The binder, a nanobody, covers a largely helical surface of a bacterial sulfurtransferase, together with a loop that joins two of the helices. All the structures here are computed, and every gain, loss or tie is likewise an estimate from computation, not a measurement.

Target sequence: MSIIVNGKTINLDEEGFLVNLEDWDEDVAEHLAKNEGLEISTEHSLLIHKAREFYLEKQNTPSTREVIHMIADNLGQDPIVDRRSIDKYLYQLFPHGPDKQLAKLAGLPKPLPSDTEA

Starting nanobody: QVQLVESGGGLVQAGGTLKLSCAASGSIDYFLAMAWYRQAPGKQRELVASIFGPPIIKYADSVKGRFTISKDNAENTLYLRMNSLKPEDTAVYYCKAYVIRNYNIYGYWGQGTQVTVSS

Residues are numbered sequentially along each chain, not by an antibody scheme. At the start, the binder's CDR1 lies near target T42, E43 and Y89. CDR2 and nearby framework residues cover the target's D78–D82 loop and the helix bearing S85 and Y89, while CDR3 spans target L46, K50 and L75. Mutations are always in the binder, and each design is compared with its parent, the best design so far.

Design 1. What does P54→K/Y98→F do to the starting nanobody?

Result: It ranks higher and becomes the parent. In CDR3, F98 gives up the tyrosine's hydrogen bonds to target D78 and the L75 backbone, but its ring still rests against L75, D78 and I80. In CDR2, position 54 leaves target Y89 and only grazes Q92. The hydroxyl at 98 seems dispensable, although either mutation could supply the gain.

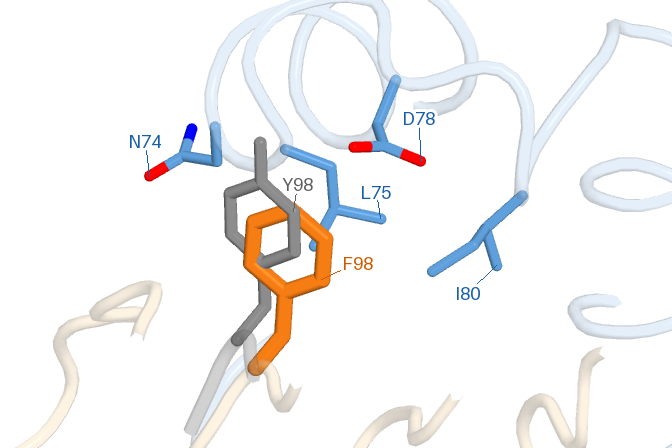
Y98→F beside target L75, D78 and I80, with the old side chain gray, the new one orange and target residues blue. Each close-up shows one of several predicted models, with close polar atoms joined by dashes; the discussion ignores those that don't recur across predictions.

Design 2. How does I56→H/I105→A fare?

Result: A large predicted loss. In the parent, I56 lies along target S85, K88, Y89 and Q92, and I105 meets target L46 and N74. The variant cannot be placed with confidence. A polar ring at one site and a much shorter side chain at the other plausibly weaken two nonpolar contacts at once.

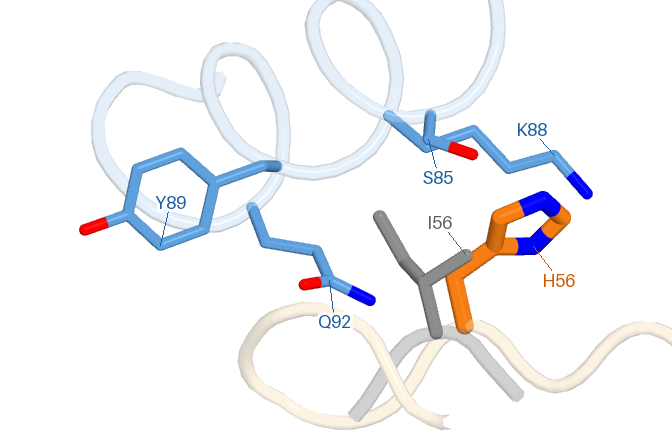
I56→H with target S85, K88, Y89 and Q92.

Design 3. What follows from L32→E/F98→G?

Result: This design ranks far lower, and its binding position is uncertain. The parent's L32 touches target E43 and Y89, so glutamate could bring like charges together. Glycine removes the entire ring that covers target L75, D78 and I80. Either could be costly.

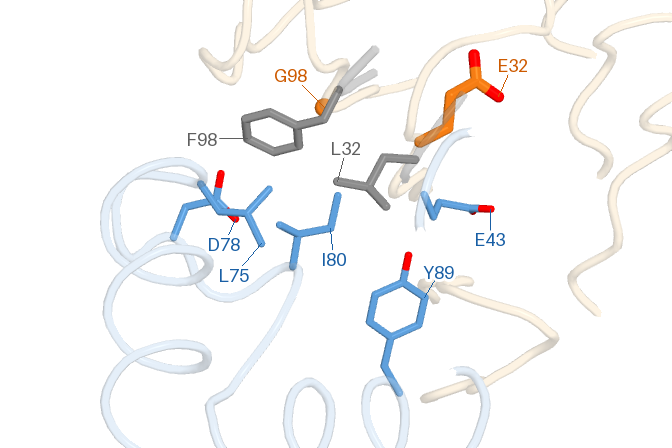
L32→E/F98→G with target E43, L75, D78, I80 and Y89.

Design 4. What about Y30→F/L32→Y, both in CDR1?

Result: The pair ranks lower. F30 stays against target T42 and E43 but has no hydroxyl to bond with E43. Y32 keeps target Y89 and trades E43 for L75. Farther away, binder L47 loses target I80 and binder F52 loses I86, suggesting that the bulkier residue at 32 may shift the fit.

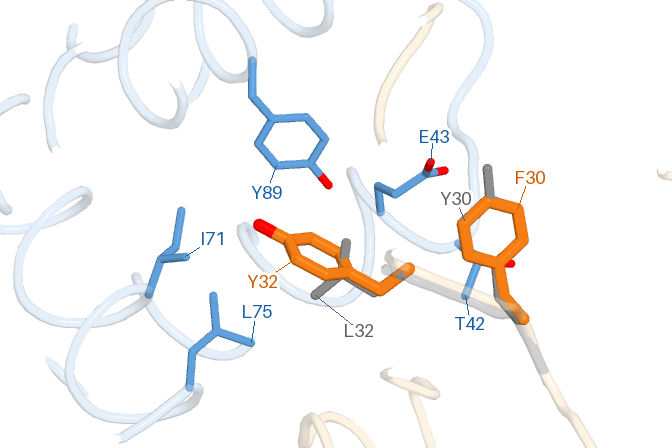
Y30→F/L32→Y with target T42, E43, L75 and Y89.

Design 5. Where does Y30→P/A35→T rank?

Result: Lower than the parent. P30 keeps target T42 but loses E43. T35 scarcely reaches target I80, which alanine contacts, and binder L47 loses target P79. A branched, polar residue may sit poorly by this nonpolar part of the loop. A new backbone hydrogen bond from binder Y103 to target K50 does not make up the difference.

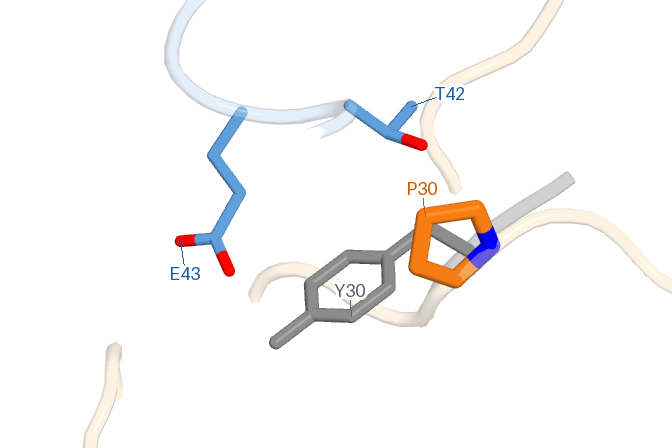
Y30→P with target T42 and E43.

Design 6. What is the effect of K54→T/I100→Q?

Result: The predicted loss is large. Position 54 just brushes target Q92 before and after. In CDR3, I100 spans target T42, E43 and L46, whereas Q100 keeps only L46. The backbone bond from binder Y103 to target K50 appears again, but the likelier driver is the loss of snug nonpolar contact at 100.

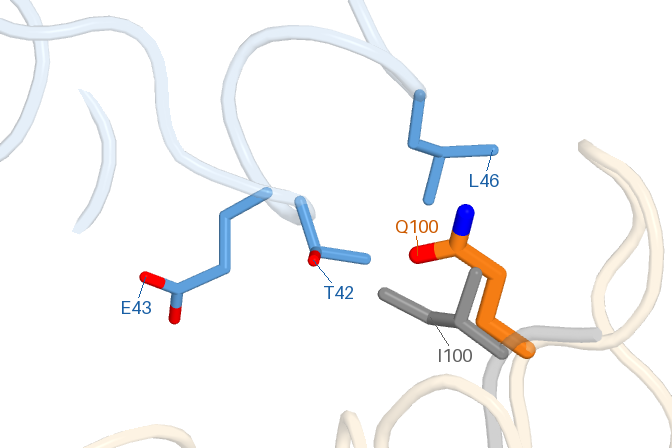
I100→Q with target T42, E43 and L46.

Design 7. How does Y30→L/F98→M compare?

Result: It ranks much lower. L30 retains target T42 and E43, without the hydrogen bond. M98 reaches target L75 and I80 but not D78, and binder I105 loses target N74. Methionine is nonpolar, but a flexible chain may fill this site less well than a flat ring.

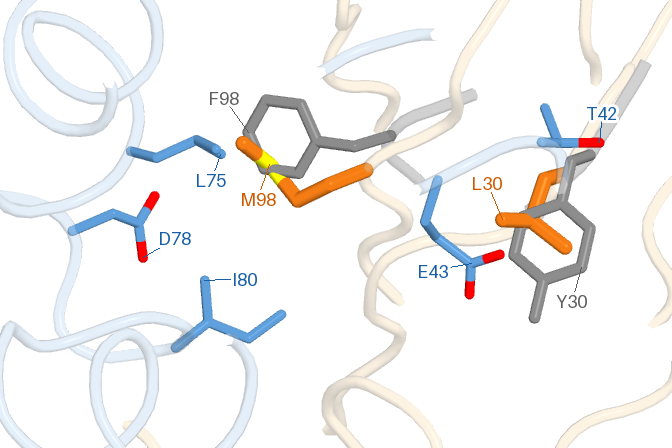
Y30→L/F98→M with target T42, E43, L75, D78 and I80.

Design 8. What happens with D29→E/Y30→L?

Result: The ranking is essentially unchanged, so the parent stays. L30 behaves as in design 7, and E29 skims target T42, where D29 has no steady contact. Binder Y37 and K96 add contacts with target I80 and D78, respectively. Since Y30→L is tolerated here, F98→M is the likelier cause of the previous loss.

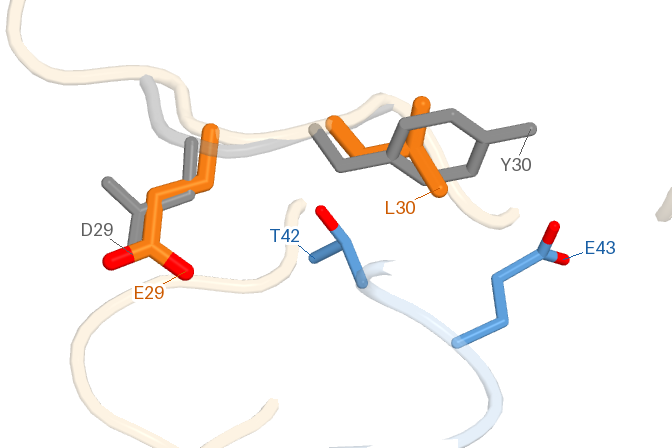
D29→E/Y30→L with target T42 and E43.

Design 9. What does S50→K/I100→Q bring?

Result: A steep predicted loss, with no reliable placement on the target. The small S50 in CDR2 sits against target I80, where a long, charged lysine may not fit. Glutamine again replaces the isoleucine that covers target T42, E43 and L46, so both mutations are suspect.

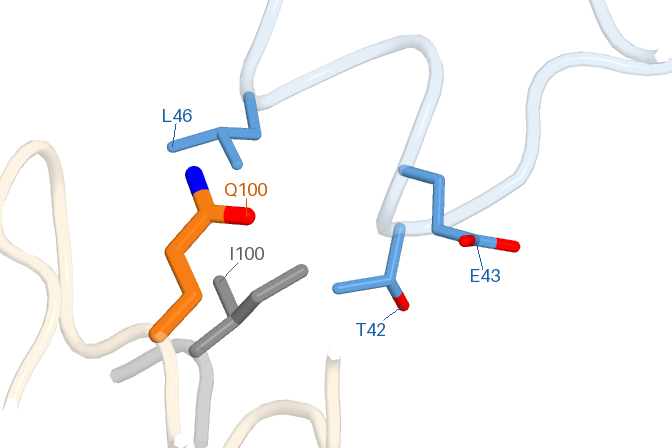
I100→Q, overlaid on the parent's pose, with target T42, E43 and L46.

Design 10. Does L32→P/I100→V change the ranking?

Result: The design is about level with the parent and is not kept. P32 preserves contact with target E43 and Y89, while V100 holds only T42. CDR1 rearranges its contacts: Y30 loses target T42 and E43, D29 picks up T42, and F31 meets target L46 and L75. F31 may be compensating for the shorter, still nonpolar valine.

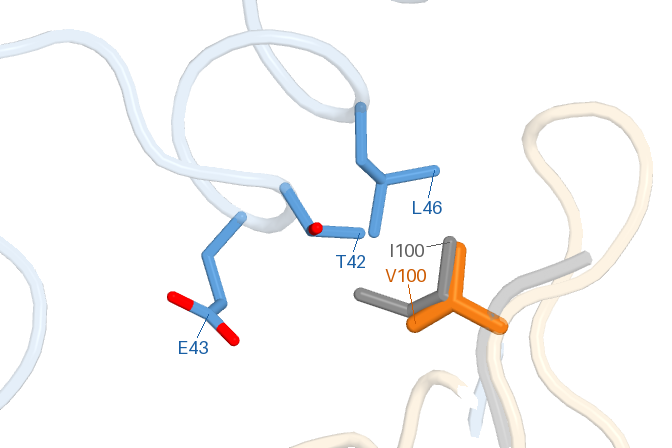
I100→V with target T42, E43 and L46.

Design 11. How does CDR2 respond to F52→A/I56→L?

Result: The design ranks far lower, and the model finds no convincing arrangement for the complex. The parent's F52 covers target I80, V81, S85, I86 and Y89, a mostly hydrophobic patch that alanine is probably too small to fill. Leucine also changes the shape presented to the target's S85–Q92 helix, so the blame cannot be assigned.

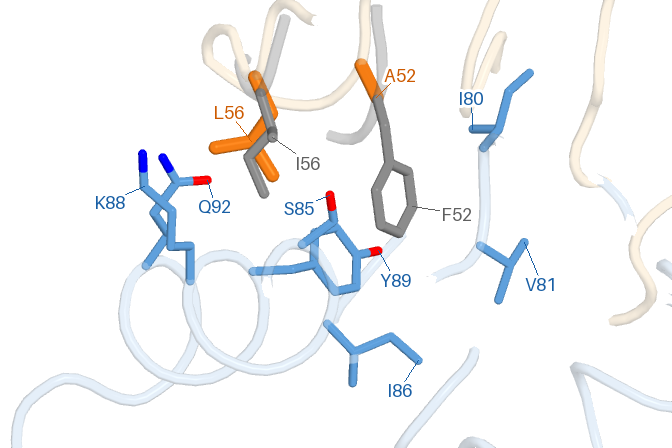
F52→A/I56→L with target I80, V81, S85, I86, K88, Y89 and Q92.

Design 12. What comes of Y30→D/F52→L?

Result: A predicted gain, making this the new parent. L52 keeps target V81, S85 and Y89 while losing I80 and I86, so a medium-sized hydrophobic residue appears sufficient. D30 touches target T42, but gives up the hydrogen bond to E43 and puts a like charge near it. These contacts do not explain the gain.

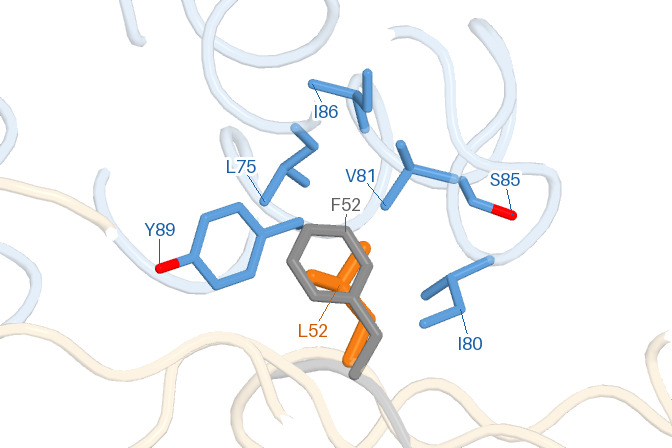
F52→L with target I80, V81, S85, I86 and Y89.

Design 13. What does D30→L/I100→N do?

Result: It ranks much lower. L30 removes the like-charge pairing and contacts target T42 and E43. N100, like glutamine, keeps only target L46, and binder Y103 again makes its backbone bond to target K50. With leucine at 30 tolerated in design 8, the polar residue at 100 is the more probable cause.

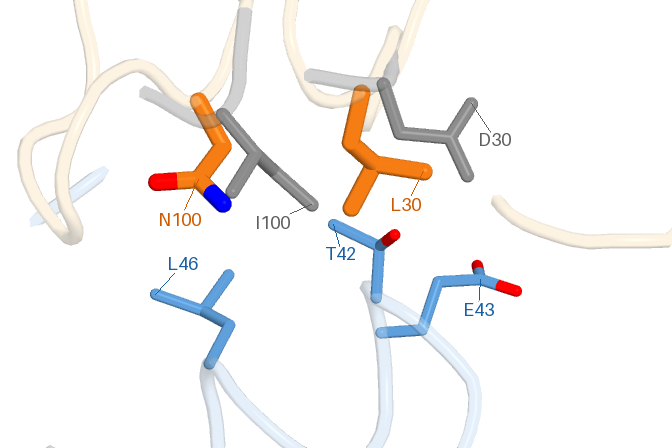
D30→L/I100→N with target T42, E43 and L46.

Design 14. What is the outcome of I56→V/I105→V?

Result: No real change, and the parent stands. V56 keeps target S85, K88 and Y89 but no longer reaches Q92. V105 keeps target L46 and exchanges N74 for I71 and L75. Binder L32 loses target L75, and binder L47 loses I80. Both sites seem to accept a smaller branched, nonpolar side chain.

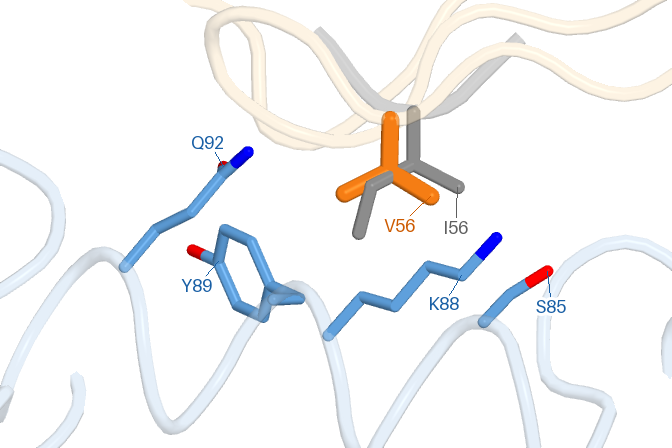
I56→V with target S85, K88, Y89 and Q92.

Design 15. And P55→N/I105→V?

Result: This design ranks higher and takes over as parent. P55 hardly touches target Q92, whereas the amide of N55 forms a hydrogen bond with it. V105 keeps the isoleucine's contacts with target L46 and N74. Binder L52 also gains target I86, and binder Y103 bonds to target E26. N55 is a plausible source of the gain, given the tie with V105 in design 14, but it is not tested alone.

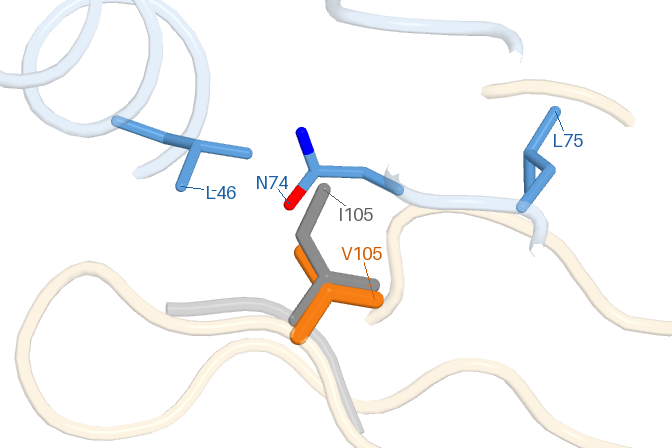
I105→V with target L46, N74 and L75.

Design 16. What does I100→F/Y103→W do in CDR3?

Result: It brings a large predicted loss. F100 still contacts target T42, E43 and L46. W103 stays against target S45 and H49, trading the hydrogen bond to E26 for a backbone bond to K50. Binder K58 loses its bond to the backbone of target I80. The larger rings may disturb the fit, though the contacts hardly account for so big a drop.

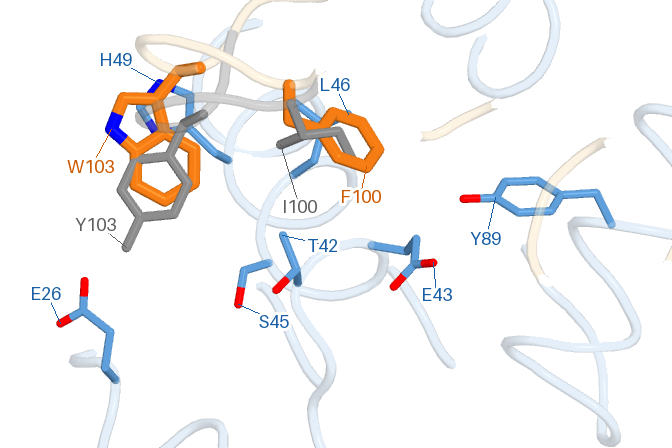
I100→F/Y103→W with target E26, T42, E43, S45, L46 and H49.

Design 17. How does K96→Q/Y103→T rank?

Result: Roughly even with the parent, which is retained. Q96 loses the salt bridge to target D78 and only grazes Q77, while T103 keeps target H49 but loses E26 and S45. Elsewhere, binder K58 gains target D82 and binder V105 gains I71 and L75, while binder L32, Y37 and L47 lose contacts with target L75, D78 and P79, respectively. Neither the salt bridge nor the E26 bond looks essential.

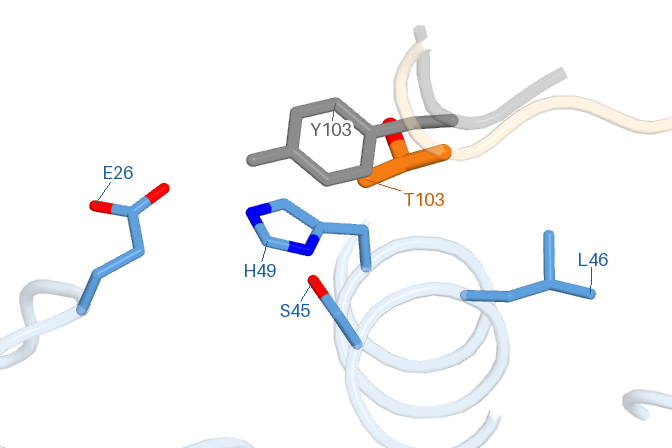
Y103→T with target E26, S45, L46 and H49.

Design 18. What happens with K54→R/V105→Q?

Result: A predicted loss. K54 only skims target E43, and R54 has no steady partner. Q105 leaves target L46, touches I71 and makes a backbone hydrogen bond to N74. The bonds from binder K58 to target I80 and from binder Y103 to target E26 disappear. Giving up nonpolar contact with L46 is a plausible cost.

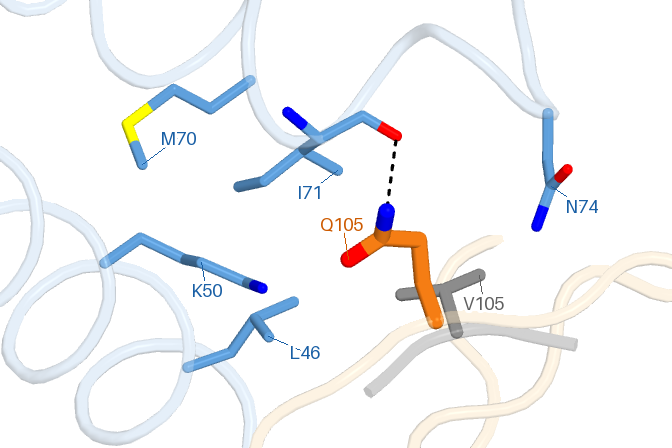
V105→Q with target L46, I71 and N74.

The best design overall is design 15, which carries Y30→D/F52→L/P54→K/P55→N/Y98→F/I105→V. It ranks far higher than the start, and its interface is predicted with confidence.

Final nanobody: QVQLVESGGGLVQAGGTLKLSCAASGSIDDFLAMAWYRQAPGKQRELVASILGKNIIKYADSVKGRFTISKDNAENTLYLRMNSLKPEDTAVYYCKAFVIRNYNVYGYWGQGTQVTVSS

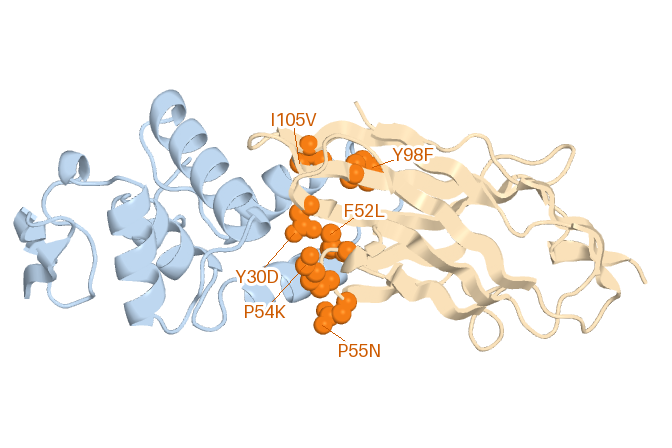
The final complex, with the target pale blue, the binder pale orange and side chains that differ from the start as orange spheres.

Because every design changes two residues, the preferences at single positions are inferences. The predictions favor a binder whose interface rests on well-fitted nonpolar side chains: an aromatic ring at 98 against target L75, D78 and I80, isoleucine or perhaps valine at 100 by T42, E43 and L46, and valine or isoleucine at 105 against L46. Along the target's S85–Q92 helix, they favor leucine or phenylalanine at 52 and isoleucine or valine at 56, with asparagine at 55 offering a hydrogen bond to Q92. Small residues at 35 and 50 appear to suit target I80.

Binder positions 30, 96 and 103 look more forgiving, since their side-chain hydrogen bonds or salt bridge can go without a predicted loss. The predictions argue against polar or bulky residues at 100, polar or very small ones at 105, removing the ring at 98, cutting 52 down to alanine, and adding charge at 32 or 50.